Variants of a minibinder against the giant hemoglobin B chain

The target is the giant hemoglobin B chain of Riftia pachyptila.

Target sequence: DYVCGPLQRLKVKRQWAEAYGSGNSREEFGHFIWSHVFQHSPAARDMFKRVRGDNIHTPAFRAHATRVLGGLDMCIALLDDEPVLNTQLAHLAKQHETRGVEAAHYDTVNHAVMMGVENVIGSEVFDQDAWKPCLNVITNGIQG

Starting binder sequence: GPLDDFRDPDPDFNRFLRLLYEYQTDLFLDVSGDPELARRAIDFLRRFLKRHKEEYKLLFRLYKESGLYDEDNEDQFSFEF

Every structure and every change in binding described here is a prediction, not a measurement.

1. Y63T, in the binder's second helix, comes out ahead of the starting design in the prediction. Tyr63 rests against target Ala63 and hydrogen-bonds to target Arg67, whereas the smaller threonine only grazes them. Lost contacts do not explain an improvement, although the aromatic ring may be awkward to accommodate here. This mutant becomes the current lead.

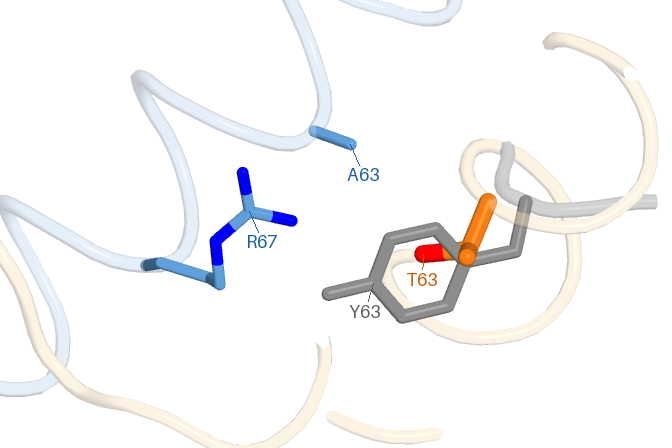
Y63T beside target Ala63 and Arg67, with the old side chain in gray, the new one in orange and target residues in blue. Here and below, any dashes link polar atoms that lie close in one sampled model; the discussion ignores those that don't recur across predictions.

2. H52N+E55Q+S66D+S78F is predicted to make little difference. On the second helix, Asn52 preserves the hydrogen bond to target Arg26, while Gln55 trades a salt bridge with that arginine for hydrogen bonds to it and target Tyr20. Binder Asp66 keeps target Ala60 but loses Pro59, and Phe78, in the C-terminal loop, meets target Gln95 as serine does. These exchanges may roughly balance, and the lead is unchanged.

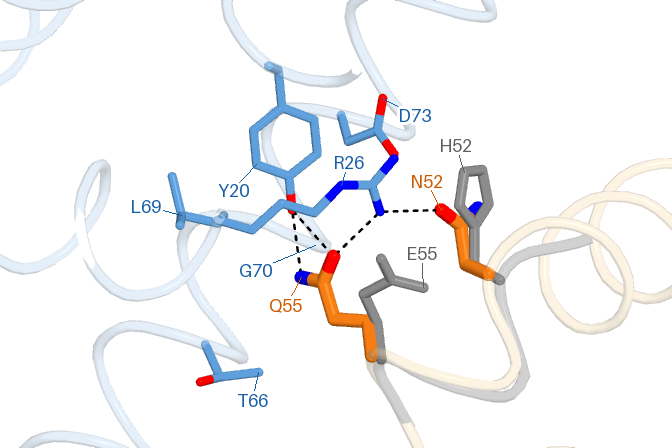
E55Q and H52N, with target residues including Tyr20, Arg26, Thr66 and Asp73.

3. S32L+F48L+D75Q+F79S falls far behind in the prediction and is dropped. In the binder's terminal loop, Ser79 makes backbone hydrogen bonds but loses the ring's contacts with target Gly71 and Met74, and neutral Gln75 gives up the salt bridge to target Arg99. Binder Leu48 retains target Met74 but not Asp73, while Leu32, between the helices, settles against target Thr87. Losing aromatic packing and a charge pair plausibly accounts for the decline, though no replacement is tested alone.

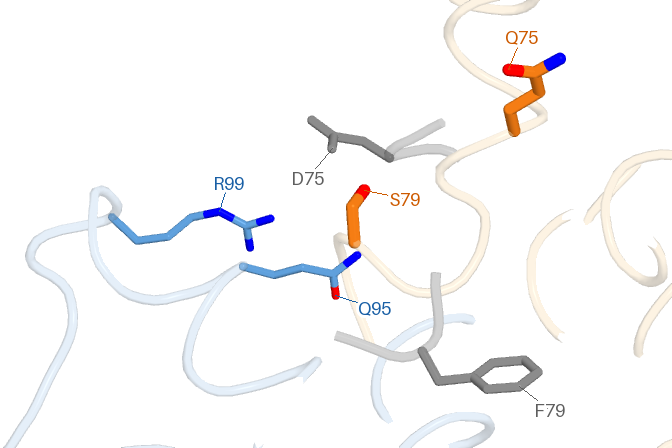
F79S and D75Q near target Gln95 and Arg99, with the old binder laid onto the new pose.

4. The second-helix pair R40N+T63E is predicted to be harmful. Binder Arg40 forms a salt bridge with target Asp81 and lies against target Val84; the shorter, neutral asparagine loses the bridge and scarcely reaches the valine. Binder Glu63 gains contact with target Ala63 and a salt bridge to target Arg67. Either replacement could be responsible, since a new charge pair need not repay the cost of shedding water. Neither is kept.

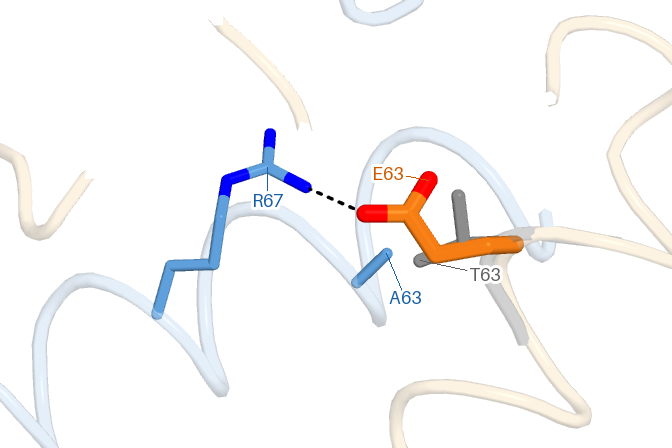
T63E beside target Ala63 and Arg67.

5. S66A, at the end of the second helix, is predicted to be harmless but brings no gain. Alanine sits against target Pro59 and Ala60 just as serine does, which suggests that this small nonpolar patch has little use for the hydroxyl. The current lead keeps its serine.

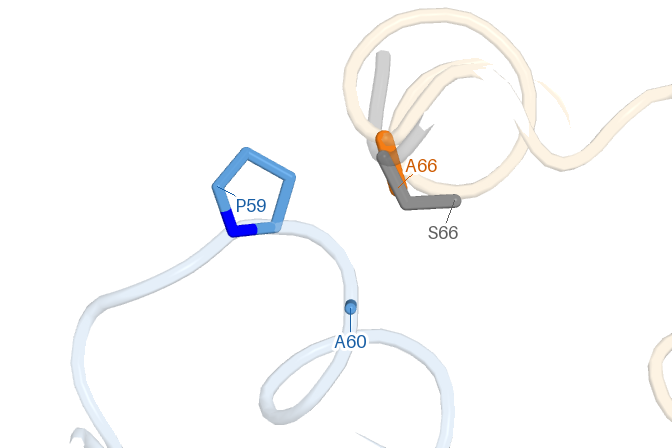
S66A next to target Pro59 and Ala60.

6. With Q24L+L62S, the binder comes out far behind in the prediction. On the first helix, Leu24 still touches target His91 but cannot supply glutamine's side-chain hydrogen bond. On the second, Leu62 spans target Pro59, Arg62 and Ala63, whereas serine reaches only the alanine. The lost hydrogen bond and the reduced nonpolar coverage may both matter, and the pair is discarded.

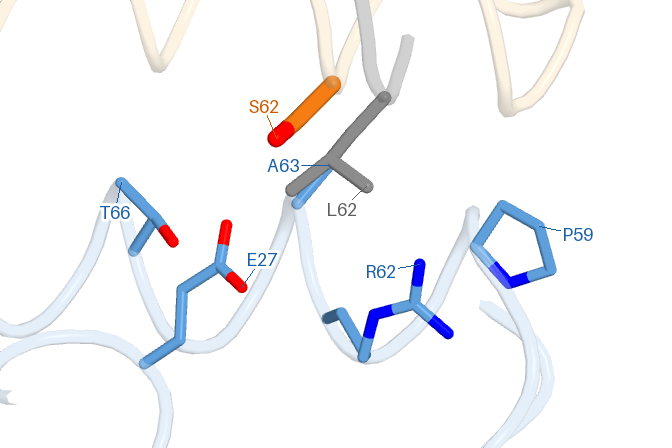
L62S with target Glu27, Pro59, Arg62, Ala63 and Thr66.

7. F28W, in the first helix, comes out level with the current lead in the prediction. Tryptophan keeps phenylalanine's contacts with target Thr87, Gln88 and His91, reaches target Met74, and adds hydrogen bonds to the glutamine and histidine. Losses elsewhere, including the backbone hydrogen bond between binder Phe79 and target Gln95, may offset what the larger ring gains. Phenylalanine stays.

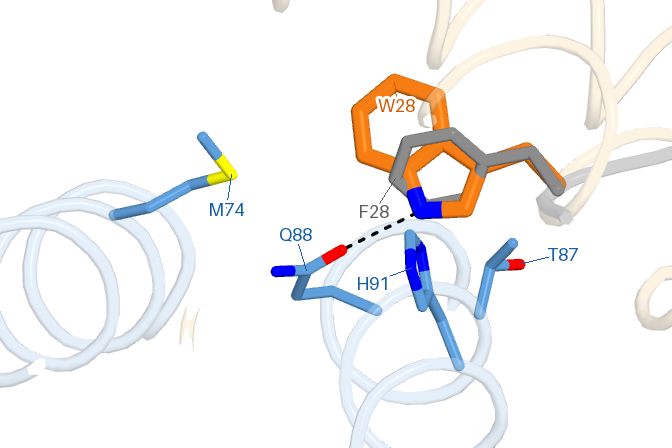
F28W among target Met74, Thr87, Gln88 and His91.

8. The terminal-loop replacement S78Q is predicted to be harmful. Glutamine maintains serine's contact with target Gln95 and adds a hydrogen bond to target Arg99, so its own contacts do not explain the result. The cost may lie in the first helix, where binder Gln24 and Phe28 lose packing against target His91, and binder Leu27 parts from target Gln95. The mutant is set aside.

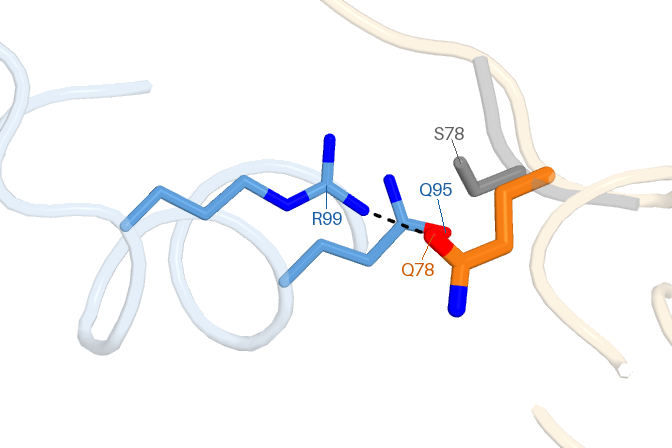
S78Q near target Gln95 and Arg99.

9. V31L leaves predicted binding about where it is. In the first helix, Val31 touches target Ala90, His91 and Lys94; leucine keeps the alanine and histidine but loses the lysine. A longer aliphatic side chain appears to be tolerated here without offering an advantage, and valine is retained.

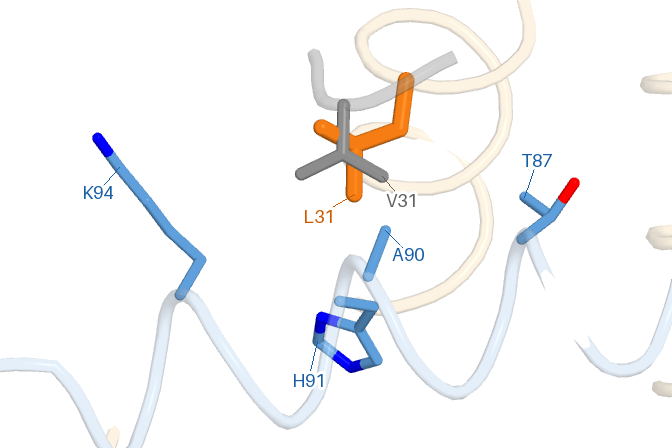
V31L with target Thr87, Ala90, His91 and Lys94.

10. L27Q+S66A is predicted to be helpful and becomes the current lead. On the first helix, Gln27 stays against target His91 but gives up leucine's contact with target Gln95, while binder Ala66 again meets target Pro59 and Ala60. Because S66A alone is neutral in mutant 5, the gain probably comes from L27Q, by itself or in partnership. It may be indirect: binder Tyr23, Gln24 and Asp30 gain polar interactions with target Gln95, Gln88 and Lys94, respectively.

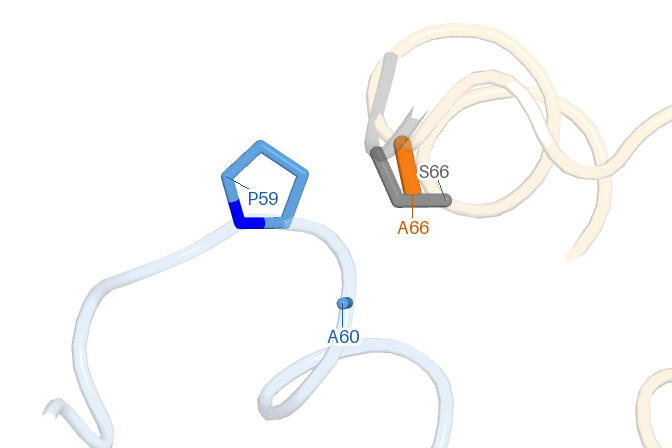
The S66A site of this mutant, with target Pro59 and Ala60.

11. Q24N+Q27M+H52N+L58K comes out slightly ahead in the prediction. On the first helix, Asn24 hydrogen-bonds to target His91 and Gln95 instead of Gln88 and His91, and flexible Met27 extends its reach from target His91 to Lys94 and Gln95. On the second, previously marginal positions engage: Asn52 hydrogen-bonds to target Arg26, and binder Lys58 pairs with target Glu27 while lying along Thr66. Binder Glu55, however, loses its salt bridge to target Arg26. The small gain cannot be apportioned, and all four replacements pass into the current lead.

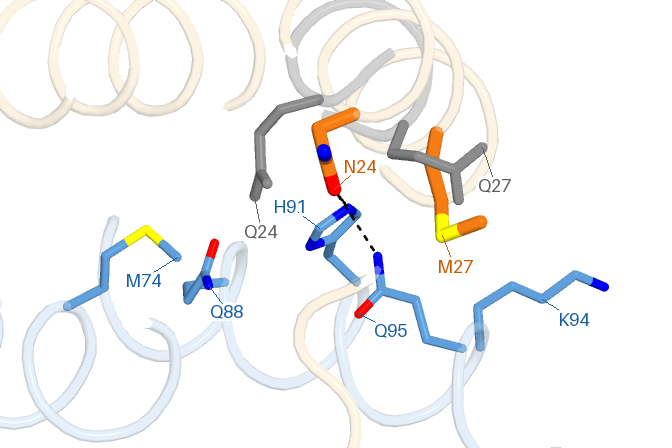
Q24N and Q27M, with target residues including Gln88, His91, Lys94 and Gln95.

12. D30Y+F48N+Q76D+F79V is predicted to be very harmful and is dropped. The complex cannot be modelled reliably, so the new contacts are unknown. In the current lead, Asp30 and Gln76 only brush the target, whereas Phe48 covers target Asp73 and Met74, and binder Phe79 meets target Gly71, Met74 and His91. Removal of the rings is therefore the likelier cause, especially as mutant 3 also replaces both.

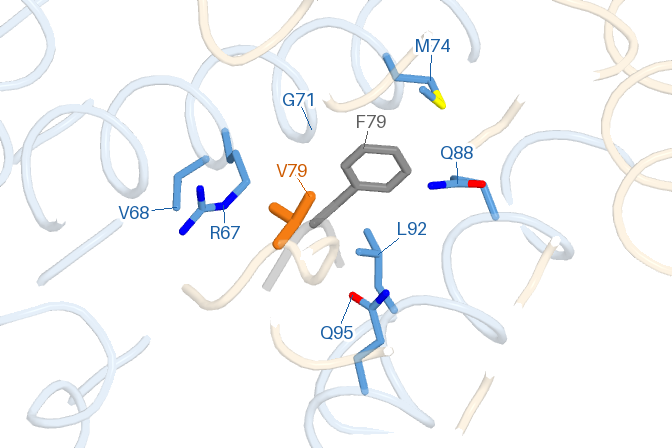
F79V, with target residues including Gly71, Met74, Leu92 and Gln95.

13. L37W, early in the second helix, slips slightly behind in the prediction. Tryptophan touches target Pro83 just as leucine does, finding no new partner for its bulk. Small disturbances elsewhere may explain the cost, as binder Phe28 loses target Thr87 and binder Glu80 loses its salt bridge to target Arg50. Leucine stays.

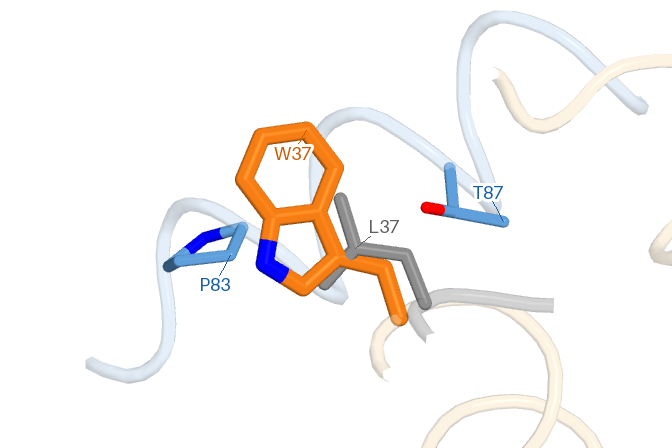
L37W beside target Pro83 and Thr87.

14. F48N+E55D+D75E+S78Q is predicted to be harmless overall, without displacing the lead. On the second helix, Asn48 keeps target Met74 but loses Asp73, and binder Asp55 restores a salt bridge to target Arg26. In the loop, Glu75 stays paired with target Arg50 but loses Arg67 and Arg99, both of which binder Gln78 picks up through hydrogen bonds. That compensation may be why S78Q is tolerated here. The tolerance of F48N also points toward binder Phe79 as the more costly loss in mutants 3 and 12.

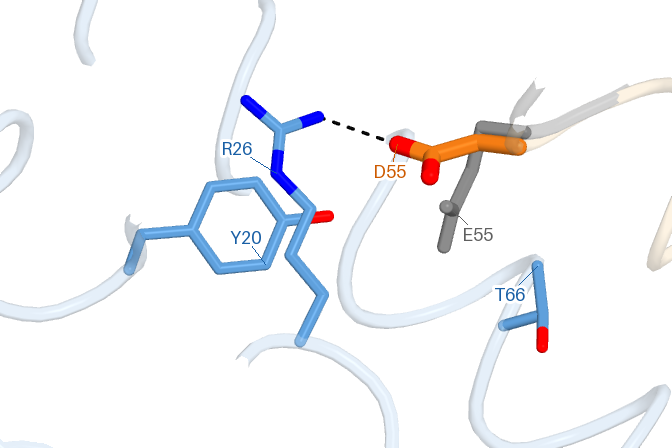
E55D with target Tyr20, Arg26 and Thr66.

15. F28W+D75E comes out behind in the prediction and is not kept. Binder Trp28 adds contact with target Met74 and a hydrogen bond to target Gln88, but its helix neighbors Asn24 and Met27 lose their hold on target Gln95. Binder Glu75 again gives up target Arg67 and Arg99, now with no glutamine at position 78 to compensate. Each replacement appears in an earlier neutral mutant, so the effect seems to depend on context, and neither can be blamed alone.

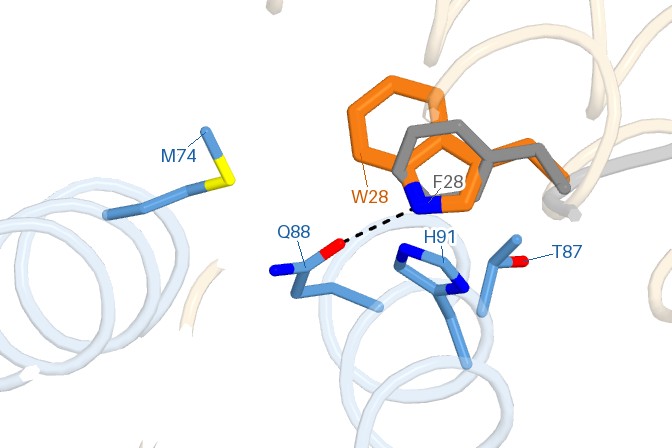
The F28W site of this mutant, with target Met74, Thr87, Gln88 and His91.

16. M27Q+E80F comes out roughly even in the prediction. Binder Gln27 keeps target Lys94 and makes a backbone hydrogen bond with target His91, but loses Gln95. In the loop, Phe80 abandons glutamate's salt bridges with target Arg50 and Arg99 for a largely nonpolar pocket that includes target Val68, Leu72, Leu92 and Ile142. Binder Phe81 already occupies much of that pocket in the lead, which may limit the benefit. The lead is unchanged.

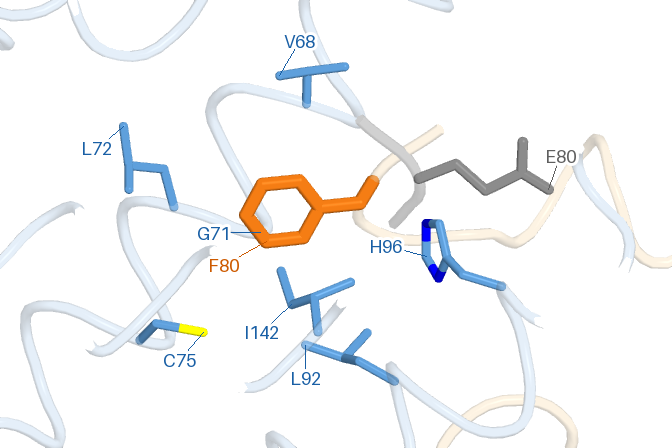
E80F among target residues including Val68, Leu72, Leu92, His96 and Ile142.

The best design overall is mutant 11, which carries Q24N+L27M+H52N+L58K+Y63T+S66A relative to the starting binder. It comes out far ahead of that binder in the prediction, and its interface is modelled with confidence.

Final binder sequence: GPLDDFRDPDPDFNRFLRLLYEYNTDMFLDVSGDPELARRAIDFLRRFLKRNKEEYKKLFRLTKEAGLYDEDNEDQFSFEF

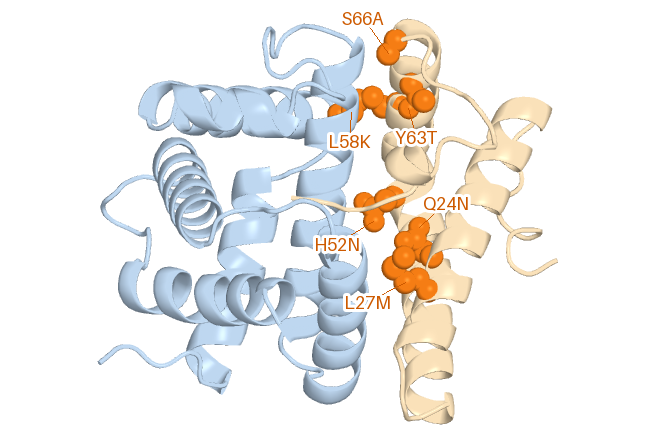
The whole final complex, with the target in pale blue, the binder in pale orange and the side chains that differ from the start as orange spheres.

Against this target, the predictions favor nonpolar anchors bordered by complementary charges. In the terminal loop, they favor binder Phe79 against target Gly71 and Met74, with acidic residues at binder positions 75 and 80 facing target Arg50 and Arg99, although position 80 accepts phenylalanine alongside M27Q. Binder Phe81 fills the pocket around target Val68, Leu72 and Ile142, and binder Phe44 covers target Met74, Ala77 and Leu78; neither is varied, so their roles rest on the modelled structure.

On the first helix, the favored pattern is a hydrogen-bonding amide at 24, methionine or glutamine at 27, an aromatic ring at 28 and an aliphatic side chain at 31, all around target His91. On the second, it is leucine at 62, threonine at 63 and a small residue at 66, with binder Arg40, Asn52 and Lys58 matched to target Asp81, Arg26 and Glu27. Several of these preferences come only from combined replacements. The predictions weigh most heavily against combinations that shrink binder Phe79 or Leu62, and they give no reason to enlarge positions 28, 31, 37 or 78 merely to add contacts.